The surface this antibody covers is a patch of the bacterial protein GlcG, where two helical stretches and their neighbouring loops present a mixture of polar, charged and aromatic side chains. The binder is an Fv, a pair of heavy and light variable domains. All the structures and binding effects we will see are computed estimates, which only experiments could confirm.

Here is the target: MATKPILTLEDAKRVAAAADTEAQANAWKVVIAVVDDGGHLLYLQRSHDTQFGSVETAIAKAHAAVAFQRPTKASEDAVLSGRLIHLALPGVIPAEGGVPLMRDGLIVGGLGISGVRSFQDGQIAQAGANAL

And here is the starting binder: VH: DVQLQESGPSLVKPSQTLSLTCSVTGDSVSKKSWSWIRKFPGNRLEYMGYVMTSGNAYYNPSLKSRISITRDTSKNQYYLDLNSVTTEDTATYYCANNQLDYWGQGTLVTVSA VL: DIVLTQSPATLSVTPGNSVSLSCRASQSIIKYLHWYQQKSHESPRLLIKFANELHSGIPSRFSGSGSGTDFTLSINSVETEDFGMYFCQQDQTRPFTFGGGTKLEIK

Predicted starting complex, target first:
Amino acid sequence: MATKPILTLEDAKRVAAAADTEAQANAWKVVIAVVDDGGHLLYLQRSHDTQFGSVETAIAKAHAAVAFQRPTKASEDAVLSGRLIHLALPGVIPAEGGVPLMRDGLIVGGLGISGVRSFQDGQIAQAGANAL
Amino acid sequence: DVQLQESGPSLVKPSQTLSLTCSVTGDSVSKKSWSWIRKFPGNRLEYMGYVMTSGNAYYNPSLKSRISITRDTSKNQYYLDLNSVTTEDTATYYCANNQLDYWGQGTLVTVSA
Amino acid sequence: DIVLTQSPATLSVTPGNSVSLSCRASQSIIKYLHWYQQKSHESPRLLIKFANELHSGIPSRFSGSGSGTDFTLSINSVETEDFGMYFCQQDQTRPFTFGGGTKLEIK
């Protein structure tokens, strides 16, 4: 029987707090979503004045980062470079702001940010991921 | 009321490192993001990069890992290091906040043998 | 990189007349276009943010318009203190970029 590290709720809250610190420092209003390594939601927070369409978008970015084992920025870059097939692949979110959460070299979950420009969502996501 | 002031040498020799300091008053370096911009002869402006609240930095790819932006939160200062300079790095260097609505006065750095 | 093309390069105007300065982006930057003034030996001064929002403390004779790729800075009734360089700047996508500038000079 193999074992692997898991992402706890306390881990998810720590990640979200670091992401929120970066967002607050820039006055950016966002949704922060953390999923486990199966892509299921562990934690979500939304600035009350963030557009609610960002809720599902943040969750989808977190899920995609786990499902495809890479930041969602990679799919955004692929689309912008002309690889339009990414628009047709199930579960791909070609928008920066989703990143894998890593422990001991393994993916233990995902973080998704939505509410501001793509590079800003990505900056917030990296600040959150670095706190794990 | 935020104020920024650049300091450092006005003359740097080719192949050396250009090092500048930005002193910030009226706000906390640790709680905001802070930028470096330069203006070449001929009025061309280039955004160089910024340091984030985490201490991580973003760098313009055009500077090819020659650039480092760091900070010292105890002195409320942040820094620009530009390695392996050439005469093409001669410019007026500005520090600014992330929104680019507060700028330092600028410092001319000439790269010459 | 997003290229911002400003035109004209130089604009000569008699004080009291109105002018318009153009900035064209190589791809859509939505509304993330900002306008700066820079006089000789001074730092850039933010005039307009987000294409059309007048920055605090800037005279109302300055205004901005446009979205997507085509943007305009307008100065109604130019005053002598308005002469200098004008730059547009985008922060839609990194690296952030500036236009080449328009010099506003006395006719």

H: and L: mark the binder's heavy and light chains, and residues without a prefix belong to the target. Numbering runs sequentially along each chain, without a standard antibody scheme.

At the outset, the heavy chain makes mainly polar contacts. H:T53 hydrogen-bonds to E22, H:N98 to N26 and H:Y50 to Q123, and both H:Y50 and H:M52 lie against Q123. On the light chain, L:Y32 rests against R117, while L:D91 holds that arginine through a salt bridge and a backbone hydrogen bond. L:R94 and L:F96 flank F119. Each variant is built on the template, meaning the best design so far, and is compared with it.

In the H:K32R + H:S54D + L:Y32R variant, predicted recognition of the target is far poorer than in the template. Originally, H:K32 in CDR-H1 grazes A25, H:S54 in CDR-H2 grazes E22, and L:Y32 in CDR-L1 supports R117. The variant has no reliable pose, so we cannot read its contacts. Like charges may be the trouble, with aspartate arriving near E22 and arginine near R117.

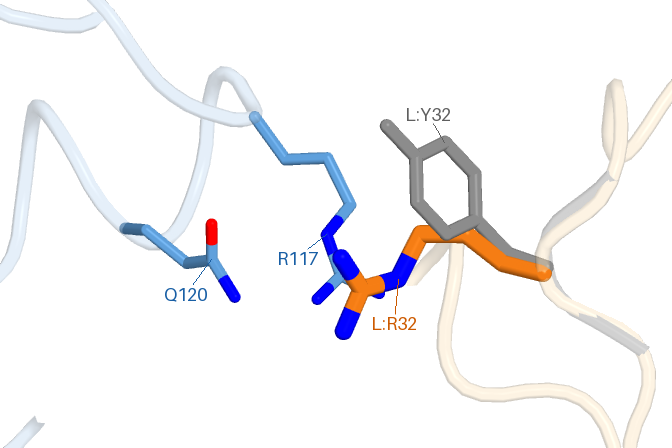
L:Y32R is laid onto the template's pose near R117 and Q120, with the old side chain gray, the new one orange and target residues blue. Only one of the repeated predictions is pictured each time, with dashes for its possible hydrogen bonds; the discussion ignores those that don't recur across predictions.

Binding-wise, the H:N56T variant is predicted to be impaired. The CDR-H2 asparagine only brushes N130, whereas threonine hydrogen-bonds to it and packs against Q126. Elsewhere, H:K32 settles against A25, and H:S33 and the H:T53 backbone gain hydrogen bonds to E22. These added contacts do not explain the decline.

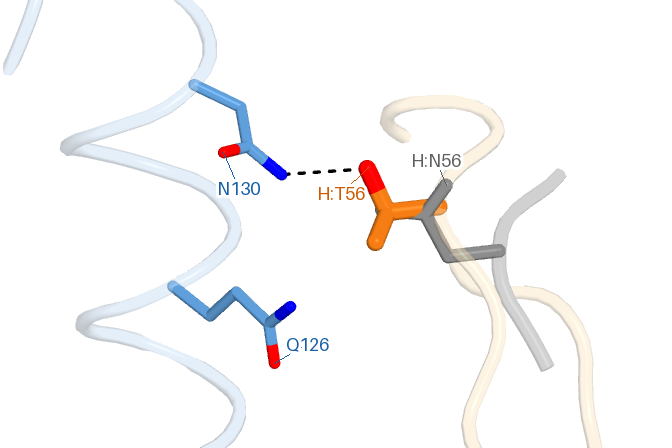
H:N56T is shown with Q126 and N130.

The binder with H:T53R + L:Y32L + L:R94I is expected to underperform the template by a wide margin. The replacements alter the CDR-H2 hydrogen bond to E22, the ring against R117 and the CDR-L3 packing on F119, and no dependable pose emerges. Arginine might seem a natural partner for E22, but it could be too long for a place where threonine already reaches. We cannot separate the three effects.

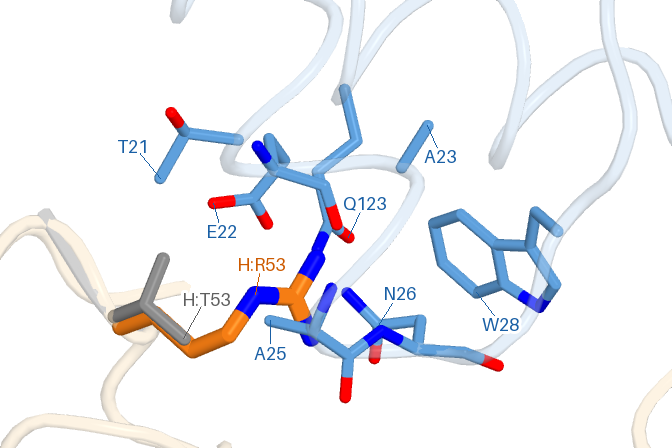
H:T53R is overlaid on the template's pose, with target residues including E22, N26 and Q123.

The L:Y32A variant shows sharply reduced binding in the prediction. Here one replacement is enough to leave the pose uncertain. A tyrosine ring offers a broad face to arginine's flat, charged end, and alanine has nothing comparable. I infer that R117 needs this support, which the earlier arginine and leucine variants also lack.

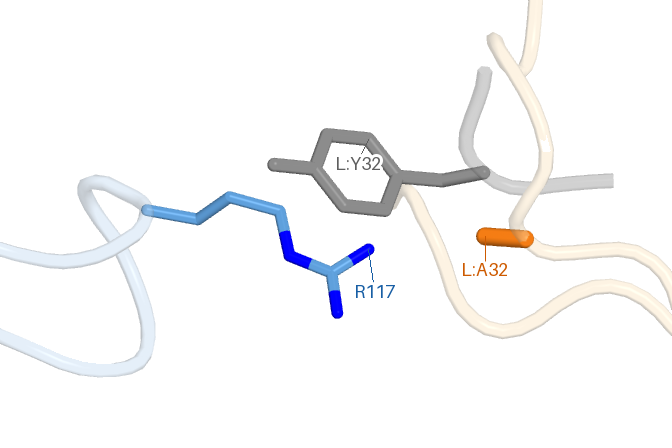
L:Y32A is shown beside R117.

Swapping in H:K31R + H:T53Y + L:F50I leaves a much weaker predicted binder. H:K31 in CDR-H1 and L:F50 in CDR-L2 make only glancing contact, with A25 and R117 respectively, while H:T53 bonds to E22. The new complex cannot be placed with confidence. Tyrosine keeps a hydroxyl but carries it much farther out, so crowding is again plausible, although the other replacements may contribute.

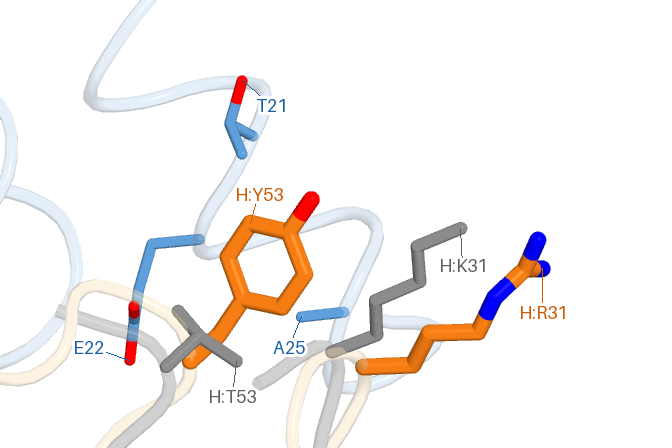
H:T53Y and H:K31R appear with T21, E22 and A25.

Owing to H:Y50F + L:Y32P + L:R94L, the modelled complex weakens greatly. Phenylalanine removes the CDR-H2 hydroxyl that can bond to Q123, proline removes the ring against R117, and leucine shortens the side chain beside F119. No trustworthy pose remains. Since losing L:Y32 is costly on its own, this tells us little about the other two.

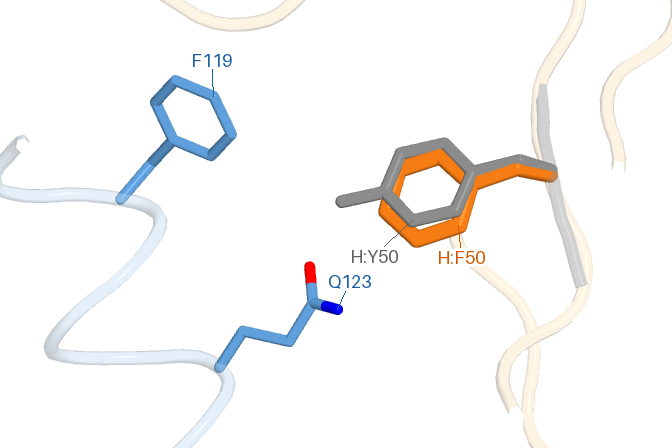
H:Y50F is superimposed on the template's pose near F119 and Q123.

In the H:Y50H variant, computed recognition falls far below the template's. Tyrosine both packs against Q123 and hydrogen-bonds to it, and with histidine the pose is unresolved. Histidine is also aromatic and polar, but its shorter reach may keep it from doing both jobs.

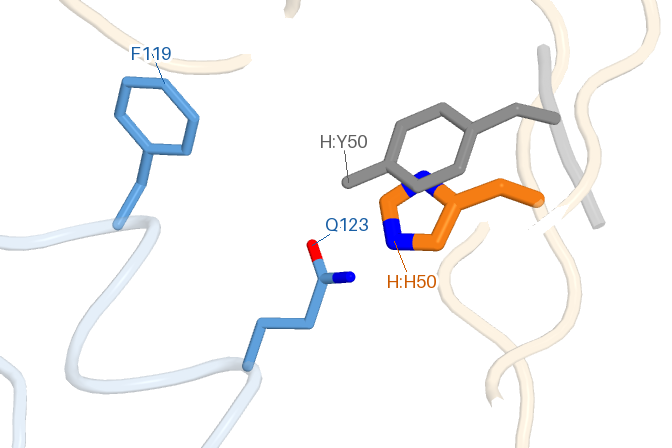
H:Y50H is shown with F119 and Q123.

Binding-wise, the H:Y50R variant is predicted to be severely impaired, again without a credible pose. Arginine has length and hydrogen-bond donors, but it is flexible and charged. Together with the histidine result, this suggests that Q123 suits tyrosine's particular geometry, a rigid ring tipped with a hydroxyl.

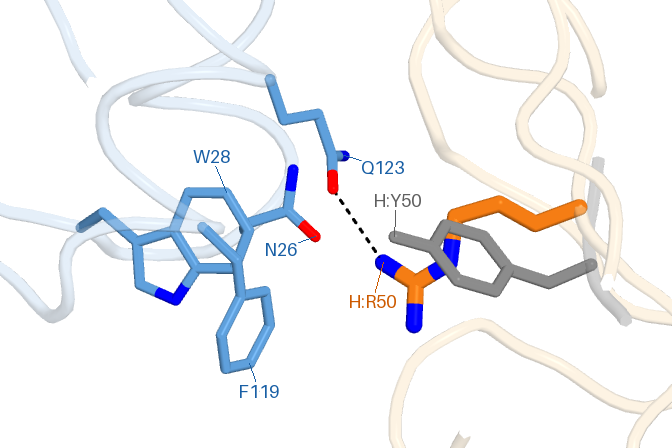
H:Y50R appears with N26, W28, F119 and Q123.

The binder with H:N56T + L:T93M + L:R94M roughly matches the template in predicted binding. H:T56 again bonds to N130. In CDR-L3, L:M93 keeps the threonine's light touch on F119 and also brushes L80, while L:M94 packs on F119 as arginine does. H:M52 shifts from Q123 to Q126, and the H:K32 contact with A25 and the H:S33 bond to E22 reappear. Methionine's tolerance here suggests that a long, flexible chain at L:94 matters more than charge, though gains and losses could be cancelling. The template stays.

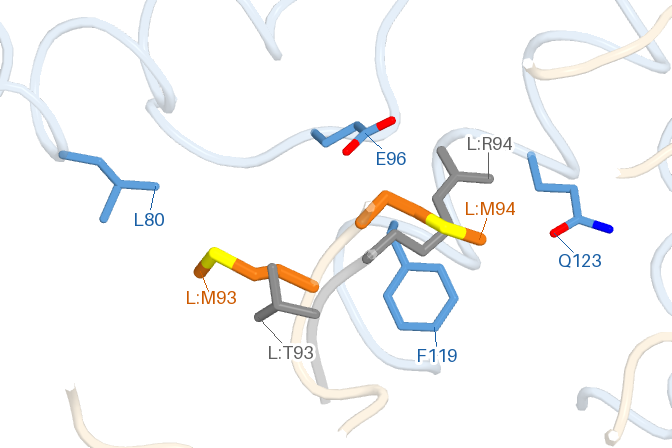
L:R94M and L:T93M are shown with L80, E96, F119 and Q123.

The H:S33D variant shows improved predicted binding. This CDR-H1 serine scarcely reaches N26 and Q123, whereas aspartate hydrogen-bonds to both. H:K32 also gains packing on A25, and H:T53 gains packing on T21 and a backbone bond to E22. The carboxylate sits close to the like charge of E22, but accepting hydrogen bonds from two amides, one on each helical stretch, apparently outweighs the repulsion. This variant becomes the template.

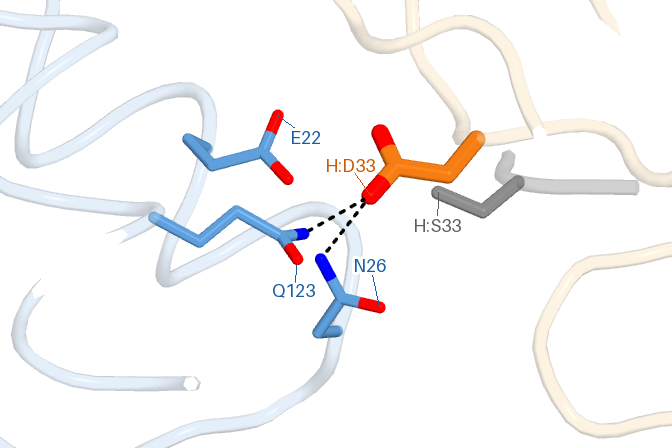
H:S33D is shown with E22, N26 and Q123.

Swapping in H:N98L + H:D101E + L:Q92E gives a stronger predicted binder than the new template. In CDR-H3, position H:98 trades its hydrogen bond with N26 for leucine packing on W28, and H:T53 loses its contact with T21. Neither acid at H:101 makes a steady target contact, and L:92 in CDR-L3 only skims R117 and F119, before and after. Hydrophobic packing against tryptophan is an attractive explanation, and extra negative charge near R117 might help, but no variant isolates either. All three replacements join H:S33D in the template.

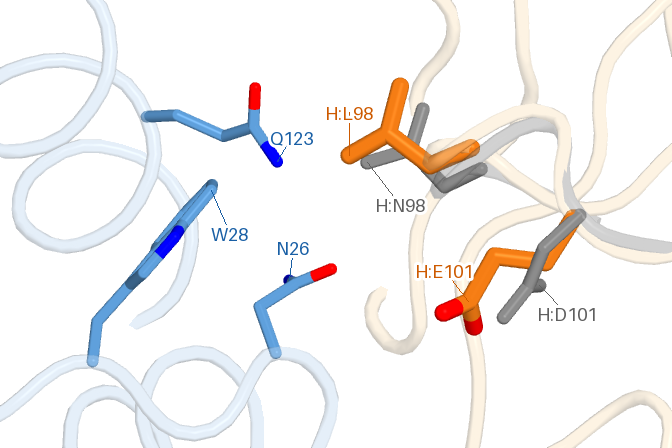
H:N98L and H:D101E appear with N26, W28 and Q123.

Owing to H:K32V + L:Y32D + L:R94H, the complex is expected to weaken drastically. The template's side chains lie against A25, R117 and F119 respectively, and all three replacements are shorter. With no firm pose, we cannot tell whether aspartate pairs with R117, but offering an opposite charge in place of the ring does not rescue this combination.

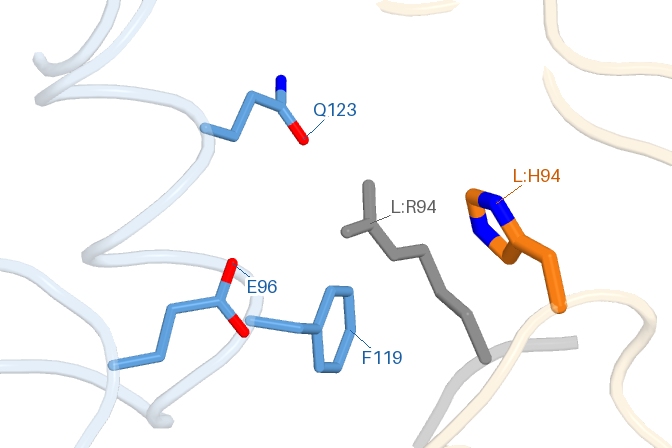
L:R94H is shown with E96, F119 and Q123.

In the H:Y50H variant of the current template, predicted recognition is far poorer. The tyrosine's packing and hydrogen bond to Q123 once more give way to an uncertain pose. H:D33 also bonds to Q123 in this template, but it does not seem to make the tyrosine dispensable.

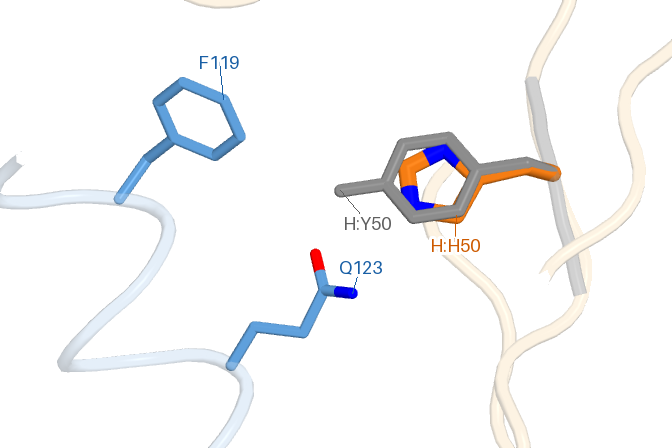
H:Y50H is laid onto the template's pose beside F119 and Q123.

Binding-wise, the H:K32W + L:R94M + L:F96I variant is heavily impaired in the model. Tryptophan brings bulk to the contact with A25, and both CDR-L3 partners of F119 change. No reliable pose results. Because L:R94M was tolerated in an earlier combination, suspicion falls more on the tryptophan or on losing the L:F96 ring.

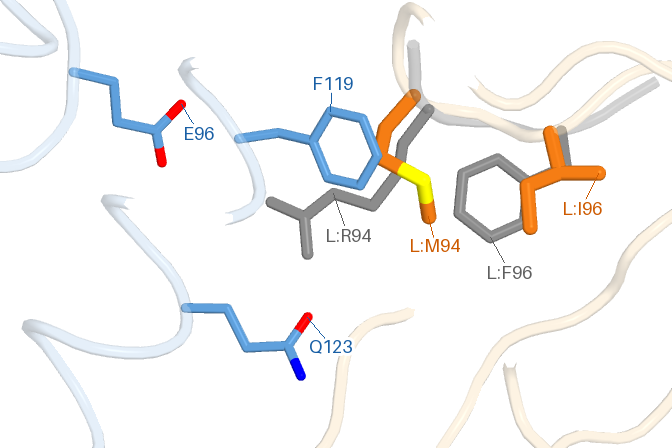
L:R94M and L:F96I appear with E96, F119 and Q123.

The binder with H:S54Q is predicted to perform about as well as the template. The serine by now packs against A127, and the longer glutamine keeps that contact while reaching A18. H:M52 gains packing on E22, and H:T53 on T21. The position seems to have room to spare, but the extra contacts bring no clear benefit, so we keep serine.

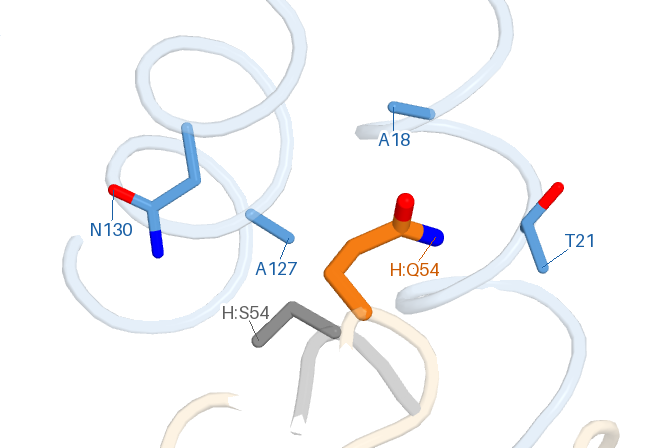
H:S54Q is shown with A18, T21, A127 and N130.

The L:R94F variant shows greatly reduced computed binding. We might expect phenylalanine to stack on F119, where the arginine packs, yet no convincing pose is found. Perhaps a rigid ring cannot follow the path taken by arginine or methionine. That would also fit the poor variants carrying histidine, leucine or isoleucine here, although those have other replacements too.

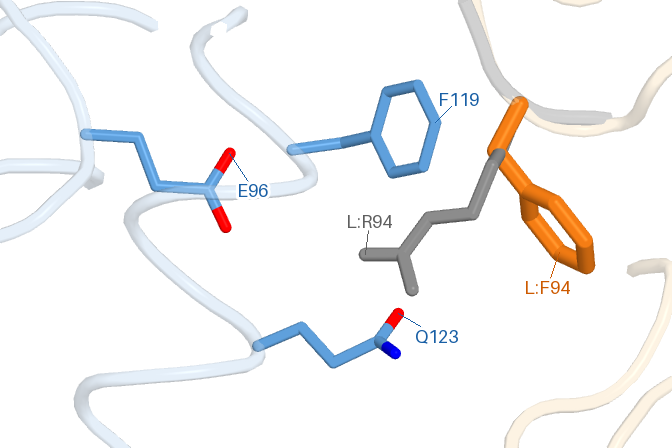
L:R94F is overlaid on the template's pose with E96, F119 and Q123.

Swapping in H:N56L + L:R94Y + L:F96Y is expected to leave a far weaker binder. Leucine cannot make the hydrogen bond that H:N56 forms with N130 in this template. Beside F119, L:94 again receives a ring and L:96 gains a hydroxyl. The pose is indeterminate, and while the ring at L:94 is a likely contributor, any of the three could matter.

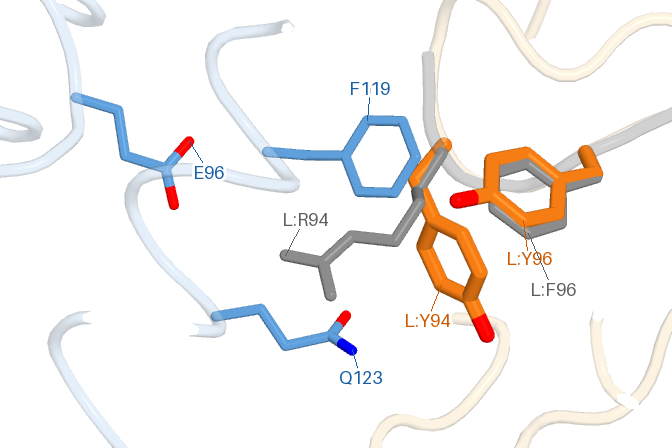
L:R94Y and L:F96Y are superimposed on the template's pose near E96, F119 and Q123.

The best design overall therefore carries H:S33D + H:N98L + H:D101E + L:Q92E. Its predicted binding is far better than that of the starting antibody, with moderate confidence in the modelled interface.

Here is its sequence: VH: DVQLQESGPSLVKPSQTLSLTCSVTGDSVSKKDWSWIRKFPGNRLEYMGYVMTSGNAYYNPSLKSRISITRDTSKNQYYLDLNSVTTEDTATYYCANLQLEYWGQGTLVTVSA VL: DIVLTQSPATLSVTPGNSVSLSCRASQSIIKYLHWYQQKSHESPRLLIKFANELHSGIPSRFSGSGSGTDFTLSINSVETEDFGMYFCQQDETRPFTFGGGTKLEIK

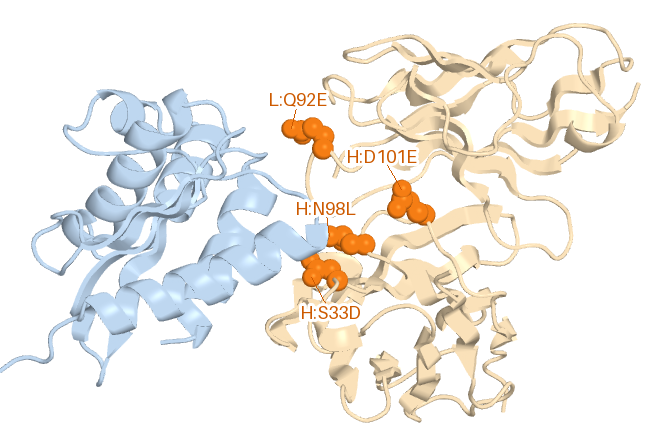
The whole final complex has the target in pale blue, the binder in pale orange and the side chains that differ from the start as orange spheres.

So what does this target want from a binder? Around Q123 and N26, the predictions favor polar groups with the right reach: tyrosine at H:50, aspartate at H:33 bridging both amides, and H:M52 packing alongside. They favor leucine at H:98 against W28, in company with glutamates at H:101 and L:92, while H:Q99 supplies another hydrogen bond to N26. The best design also keeps the small hydroxyl side chain of H:T53 at E22, H:K32 against A25 and H:N56 bonded to N130.

On the light-chain side, the predictions favor holding R117 with the ring of L:Y32 and the carboxylate of L:D91, and flanking F119 with L:F96 and a long, flexible chain at L:94. They argue most directly against replacing either key tyrosine, putting a ring at L:94 or using threonine alone at H:56, and more tentatively against bulk at H:53. Added contacts are not enough by themselves, and the favored designs build on the existing hold on Q123, R117 and F119.